# Designing a minibinder against NADH-quinone oxidoreductase subunit C

Our target is bacterial NADH-quinone oxidoreductase subunit C.

Target sequence: MKPEEIYEVLTKQFSENVLNFDTELAGDPSIHVTPSAIADVCQYLAETDSLAFDSLMCLSGLDLNANDEEFAVVYHIHSMRHRHSVVIKALIPKTNPHLPSVSHIWKTADWHEREAYDLYGIFFEGHNDLRRILLPDDWEGYPLRKDYKEPEFYRGMRVPY

Starting minibinder: DDRILVLEALKNGKLIEFDYDEEDDILRRVFAVKYKGKNYEVTIIMGYVKDEPQPEVEIEEVN

In silico complex, binder last:
Amino acid sequence: MKPEEIYEVLTKQFSENVLNFDTELAGDPSIHVTPSAIADVCQYLAETDSLAFDSLMCLSGLDLNANDEEFAVVYHIHSMRHRHSVVIKALIPKTNPHLPSVSHIWKTADWHEREAYDLYGIFFEGHNDLRRILLPDDWEGYPLRKDYKEPEFYRGMRVPY
Amino acid sequence: DDRILVLEALKNGKLIEFDYDEEDDILRRVFAVKYKGKNYEVTIIMGYVKDEPQPEVEIEEVN
Repeated sequence: MKPEEIYEVLTKQFSENVLNFDTELAGDPSIHVTPSAIADVCQYLAETDSLAFDSLMCLSGLDLNANDEEFAVVYHIHSMRHRHSVVIKALIPKTNPHLPSVSHIWKTADWHEREAYDLYGIFFEGHNDLRRILLPDDWEGYPLRKDYKEPEFYRGMRVPY
Repeated sequence: DDRILVLEALKNGKLIEFDYDEEDDILRRVFAVKYKGKNYEVTIIMGYVKDEPQPEVEIEEVN
């Protein structure tokens, strides 16, 4: 099933919670959903036999140039059974970045969400153990945010621009 | 330091390999990334040790 067809299915099922189909983002089309519906949408994508999205390949935050007030949270999901993929996107406020966890849907979301928390500081509601996973516990800040300044020195090595 | 390349791969890298071993719950991702004029392949392997997610990272400079 192609992303356009998946968009039509989701629009029919979730109505106003499916906001648009974005073809302008970096060559990969994305389905924009409201943050509060992300878990229900993902559950439907996983459970519906014609969709059967069984793999979360990547979960990332995006700090978009055109939007100073919101992060995009982007889910790259795949069906091993149907060999099809889709990108789901939600926008959340930077000042209180949170949305429901999908860790009950895909086992790998446990650490994907910890990765996004670690790097962007996005809080996933309902995650059982949300803490840093890639960076040391004493690391300052969230290094994939745009306003993050790289350390000048780390372990005695200069980090040039 | 390898940490900077991991961050660059996750921020700007292109996912070129994805492999999920459902039986063992091991996810392997390989990112192609260019940093300071050099090309790298950054492999991030997530698996479980005693029910805890345990990341491993491998970095290879490529031509």

Nothing here rests on binding measurements; every structure and every outcome is a prediction.

## 1. Y20Q

We begin on the binder's first strand, where the Y20Q substitution is predicted to be neutral with respect to affinity for the target. An aromatic ring gives way to a flexible amide, but the binder has no reliable placement on the target with either, so we have no contacts to compare. The starting design remains the current lead.

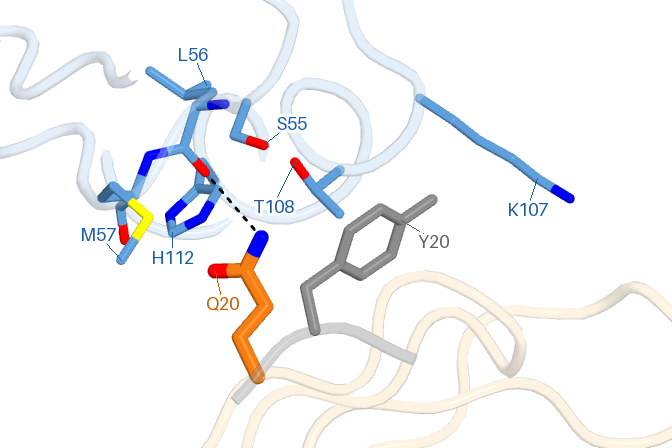
Y20Q with target residues M57, K107, T108 and H112, showing the old side chain in gray, the new one in orange and the target's residues in blue. In every panel, a dashed line is a polar contact in that particular model; the text follows the consensus of the predictions, so the two can differ.

## 2. E52N

The E52N variant is expected to keep the affinity of the current lead. This swap removes a negative charge from the binder's fourth strand and shortens the side chain. The binding position is uncertain both before and after, so we learn little about what this residue could do in a formed interface. We keep E52.

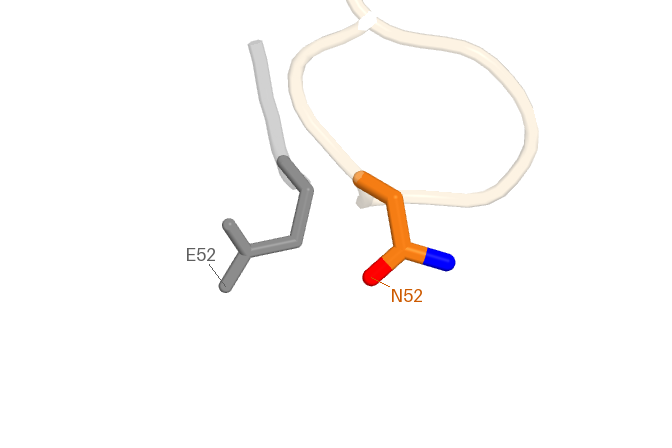
E52N, with the old binder laid onto the new pose and no target residue near enough to draw.

## 3. R3L

The predicted binding call for R3L against the target is a large gain. With arginine at this position in its helix, the binder has no settled pose. With leucine it has one, and L3 rests against L135 and W139 in a loop of the target.

Think about what those two partners offer: a branched hydrocarbon and a broad aromatic ring. Leucine can cover them without the cost of stripping water from a charged group, so we can infer that it supplies a hydrophobic anchor. The R3L design becomes the current lead.

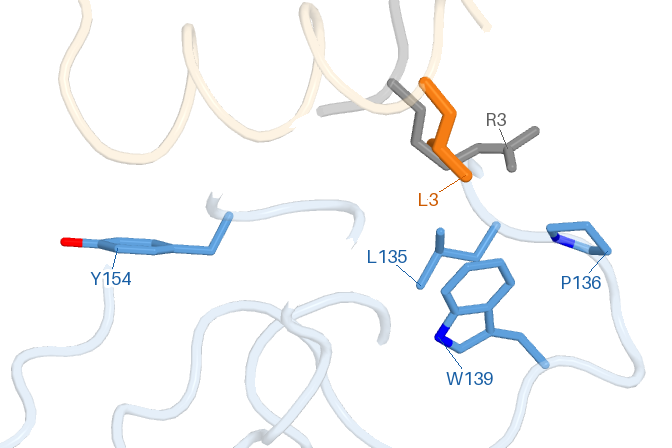
R3L beside target residues L135, P136 and W139.

## 4. K36G

The K36G substitution is modelled as neutral for affinity. Position 36 lies in a binder loop, and neither lysine nor glycine makes a lasting contact with the target. Dropping the side chain apparently takes nothing from the interface and adds nothing to it, so the current lead stands.

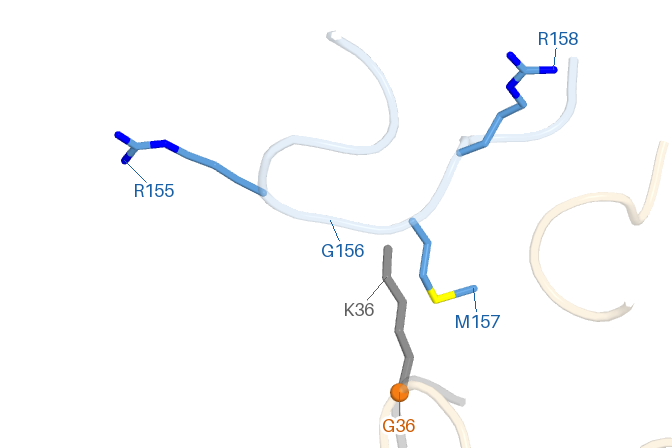
K36G with target residues R155, G156, M157 and R158.

## 5. L27Q

The L27Q variant is predicted to lose affinity for the target. On the binder's second strand, L27 lies against the target's W111. Glutamine keeps that contact and adds a hydrogen bond to the target's H112, but the pose shifts. Binder L7 moves from target L119 to L135, and binder Y48 reaches target K107. Meanwhile, binder L10 leaves target E115, and binder Y20 leaves target K107.

So a new hydrogen bond need not be an improvement. A nonpolar side chain probably suits the tryptophan better and helps seat the rest of the binder. We keep L27.

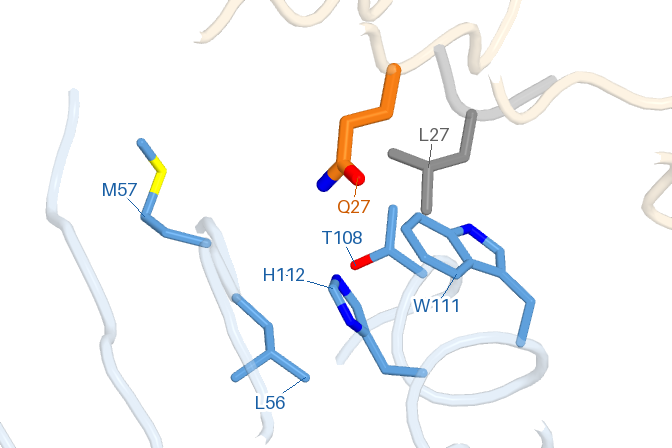
L27Q with target residues T108, W111 and H112.

## 6. I4V, E22N and E52R

This round makes three swaps at once, and the computed call for I4V, E22N and E52R together is a large loss. In the current lead, helix residue I4 has no consistent target contact, loop residue E22 lies against target K107, and strand residue E52 forms a salt bridge with target R131. The variant no longer docks reliably.

E52R is a natural suspect, because it puts a positive charge where an acid paired with arginine. But E22N also removes an acid beside a lysine, and I4V could alter the binder's own packing. We cannot separate them, and none is kept.

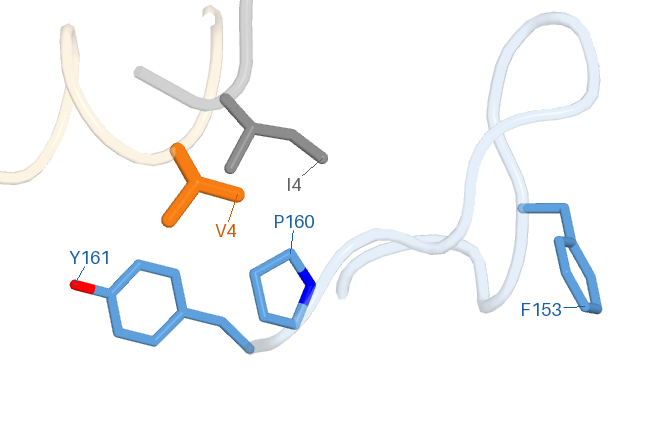
I4V with target residues F153, P160 and Y161.

## 7. M46Y

The M46Y substitution is predicted to enhance affinity for the target. From the binder's third strand, methionine already touches target W111, E115, I133 and L134. Tyrosine holds on to all of them and adds a hydrogen bond to E115. Elsewhere, binder R29 comes to rest against target H112.

Notice that this pocket is mixed: largely hydrophobic, with an acid alongside. Tyrosine seems to serve both parts, offering its ring to the nonpolar surfaces and its hydroxyl to the glutamate. We carry M46Y into the current lead.

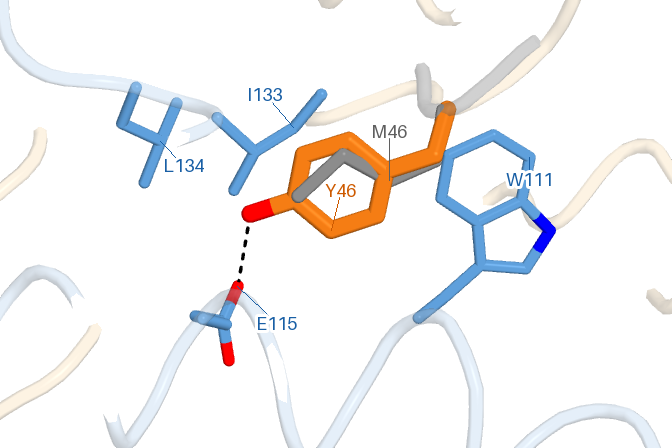
M46Y among target residues W111, E115, I133 and L134.

## 8. P53G

The P53G variant is expected to lose affinity. P53, on the binder's fourth strand, sits against target W111, whereas glycine only grazes target R114 and I133. Binder Y48 also loses its packing against W111, and binder L15 parts from target M57.

Proline offers a small nonpolar ring and restricts the backbone, and glycine does neither. The loss could come from the missing surface, the extra flexibility or both. P53 stays.

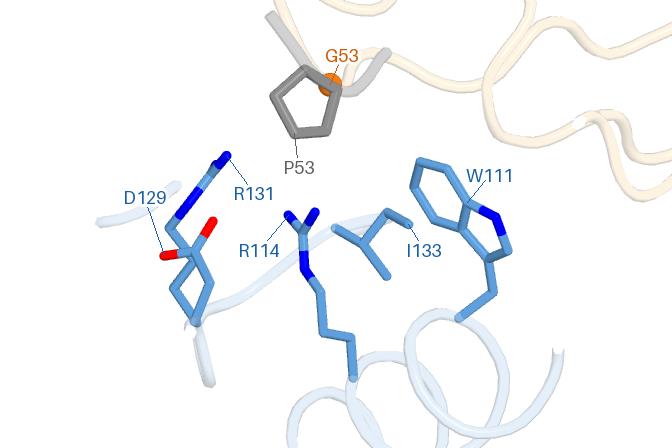
P53G with target residues W111, R114, R131 and I133.

## 9. K34R

For K34R, the predicted binding call is no change. We exchange one positive side chain for another on the binder's second strand, and neither engages the target steadily. Binder L15 does lose touch with target M57, without an evident cost. The current lead keeps its lysine.

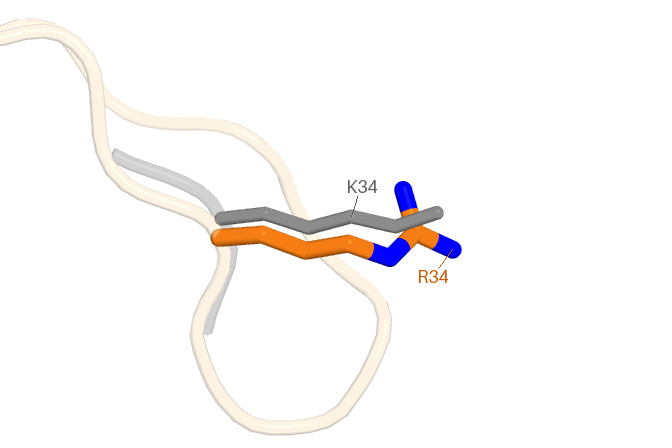
K34R, with no target residue close enough to be shown.

## 10. V6Y

The V6Y substitution is predicted to reduce affinity sharply. V6, in the binder's helix, only brushes target L134, while tyrosine presses against both L134 and L119. Locally, that looks like progress.

But look along the helix: binder L3 loses target W139, and binder L10 loses target L119. The likely explanation is that the ring is too bulky for this gap and displaces its neighbours, including the anchor from round 3. We stay with valine.

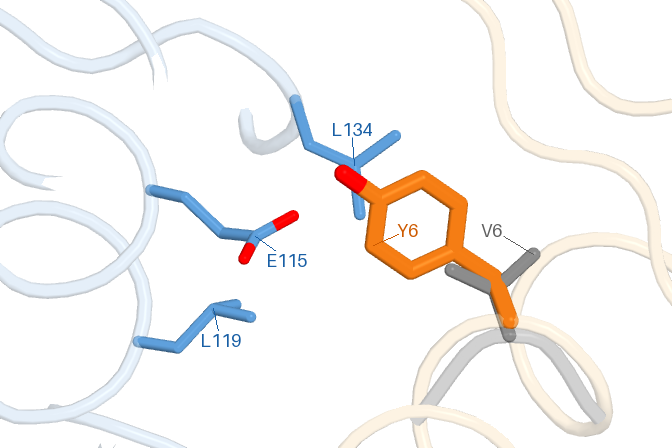
V6Y with target residues E115, L119 and L134.

## 11. G47A

The G47A variant is expected to gain affinity for the target. On the binder's third strand, glycine and alanine alike make only glancing contact with target W111. The differences lie elsewhere. Binder Y48 gains a hydrogen bond to target R114, and binder P53 settles against target R131. In exchange, binder L10 and L15 lose target L119 and M57, respectively, and binder D25 loses a backbone hydrogen bond to W111.

That mixed exchange doesn't clearly explain the gain. Alanine may steady the strand by limiting backbone freedom, which could help position its neighbours. G47A joins the current lead.

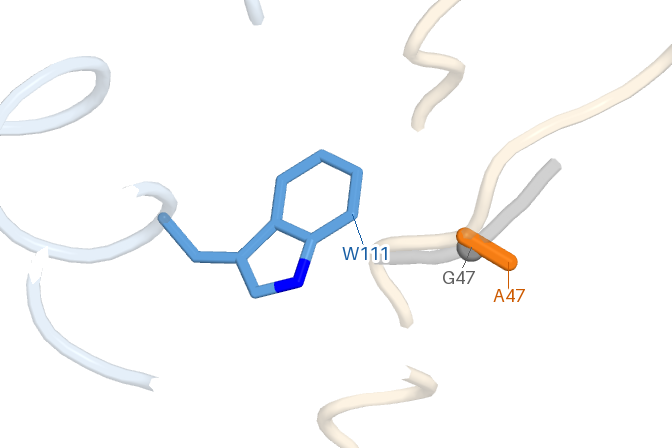
G47A next to target residue W111.

## 12. L3N, L10A and R29L

The modelled call for L3N, L10A and R29L in combination is a large loss. Before the swaps, the binder's helix places L3 against target L135 and W139, and L10 against target E115. From the second strand, binder R29 forms a salt bridge with that same glutamate. Afterwards, the binder has no dependable pose.

Each swap has a plausible cost: asparagine makes the anchor polar, alanine offers less packing surface, and leucine cannot pair with an acid. This round can't tell us which matters most, and we discard all three.

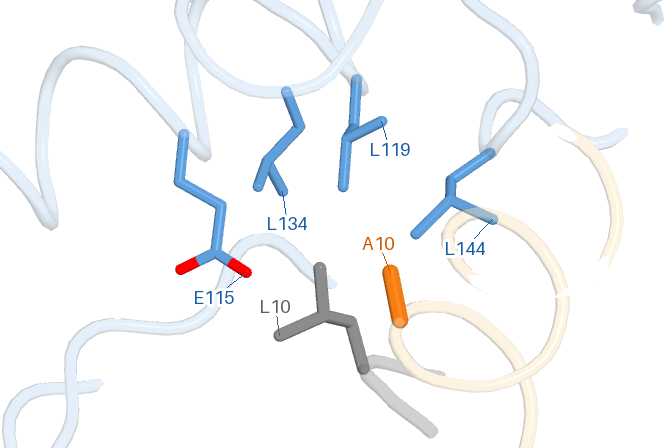
L10A with target residues E115, L119, L134 and L144.

## 13. L3Q

The L3Q substitution is predicted to weaken binding. Where leucine nestles against target L135 and W139, glutamine merely skims P136 and W139. Further along the binder's helix, L10 takes over the contact with target L119 from L7.

This time position 3 changes alone, and the result agrees with round 3. Leucine fares better than either a charged or a neutral polar side chain, which suggests that this patch rewards hydrophobic packing. L3 stays.

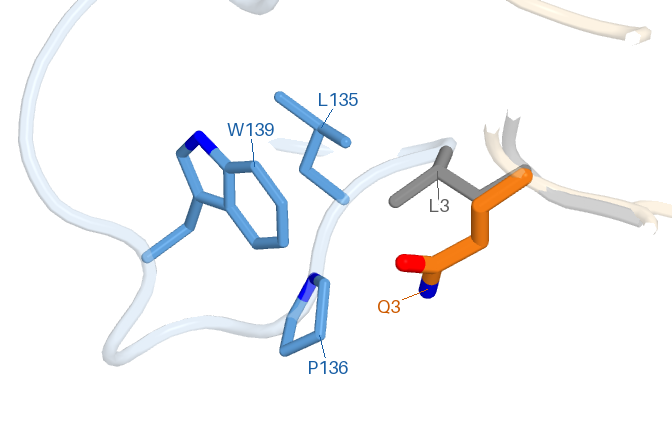
L3Q beside target residues L135, P136 and W139.

## 14. Y20F

The Y20F variant is expected to lose affinity relative to the current lead. Removing the hydroxyl leaves the ring on the binder's first strand lying against target K107 and T108, as before. Binder L10, P53 and P55 pick up target L119, I133 and L134, respectively, while binder Y48 loses its hydrogen bond to target R114.

That lost bond may contribute, but the contacts at position 20 itself don't account for the result. We leave this round with tyrosine in place.

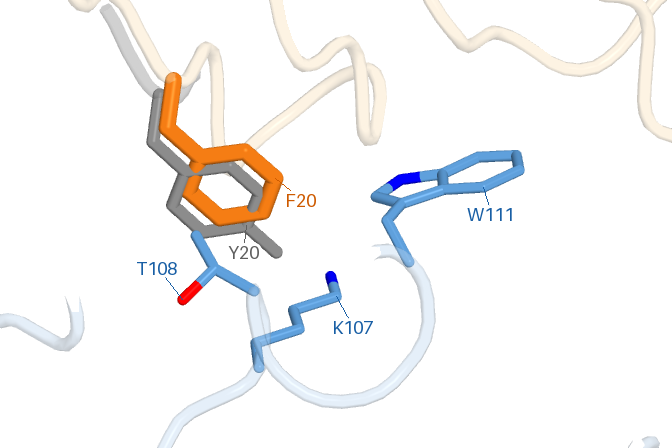
Y20F with target residues K107, T108 and W111.

## 15. D1S, K11Q and Y20F

The predicted call for D1S, K11Q and Y20F together is a gain. At the binder's N-terminus, neither aspartate nor serine holds a target contact. In its helix, Q11 touches target L144 just as K11 does, and F20 again lies against target K107 and T108.

Since Y20F alone sets this same design back, one or both of its companions must turn the result around. Each removes a charge, and a neutral glutamine may sit more comfortably beside leucine, but the unchanged contacts can't settle the matter. All three swaps enter the current lead.

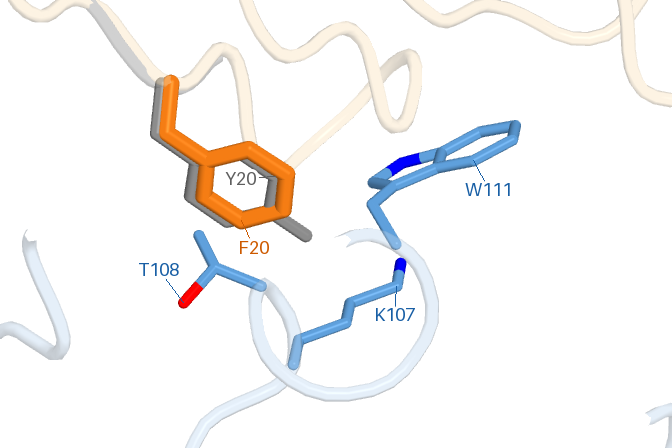
Y20F, here made with D1S and K11Q, beside target residues K107, T108 and W111.

## 16. L27H

The L27H substitution is predicted to reduce affinity greatly. Leucine contacts target W111, while histidine spreads across T108, W111 and H112 and hydrogen-bonds to H112. Binder L10 and F31 reach target L119 and C58, respectively, and binder E52 gains a salt bridge with target R114.

Against that, binder V6 leaves target L134, binder E22 loses its backbone hydrogen bond to target K107, and binder D25 loses its hydrogen bond to W111. As in round 5, a polar residue here finds H112 while other contacts give way. Leucine appears to seat this strand better, and we keep it.

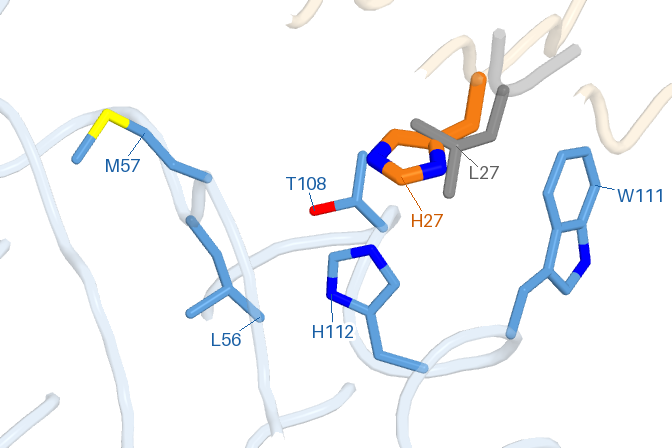
L27H with target residues T108, W111 and H112.

## 17. Y48E

The Y48E variant is predicted to lose affinity for the target. From the binder's third strand, Y48 leans on target W111 and hydrogen-bonds to target R114. You might expect glutamate to pair with that arginine, but it forms no such bridge and hardly reaches W111.

Binder D25 also abandons W111 for a salt bridge with target K107, binder E22 loses its backbone bond to K107, and binder L27 picks up target T108. Tyrosine probably suits this spot because it combines a packing surface with a polar tip. Y48 stays.

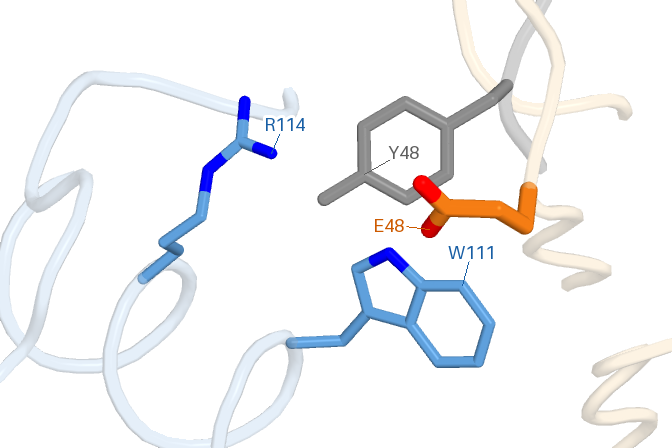
Y48E with target residues W111 and R114.

## What this target wants from a binder

The best design comes from round 15 and carries D1S, R3L, K11Q, Y20F, M46Y and G47A. It has a confidently modelled interface and is predicted to bind far better than the start.

Its sequence: SDLILVLEALQNGKLIEFDFDEEDDILRRVFAVKYKGKNYEVTIIYAYVKDEPQPEVEIEEVN

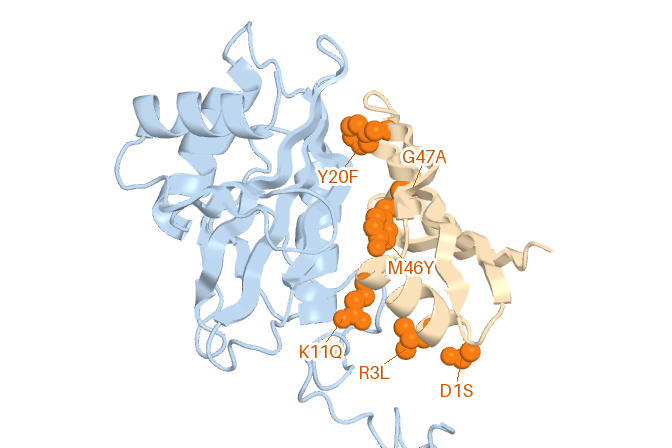
The whole final complex, with the target in pale blue, the binder in pale orange and the side chains that differ from the start as orange spheres.

The predictions favor a binder helix with a hydrophobic face. L3 anchors it on target L135 and W139, and a modest side chain such as V6 fits beside target L134. Binder L7 covers target L119, P143 and L144, though we never test that position.

They also favor a sheet that surrounds target W111 with nonpolar surface, supplied by binder L27, Y46, Y48 and P53. The two tyrosines add hydrogen bonds to target E115 and R114, and alanine is preferred to glycine between them. Binder R29 and E52 meet the opposite charges of target E115 and R131, although their individual worth in the formed interface is untested. The ring at binder position 20 rests on target K107 and T108, with phenylalanine favored only alongside D1S and K11Q.

On the binder, the predictions argue against polar or charged residues at 3, polar ones at 27, a bulky ring at 6, an acid at 48 and glycine at 53. Above all, they favor new contacts that leave the existing anchors in place.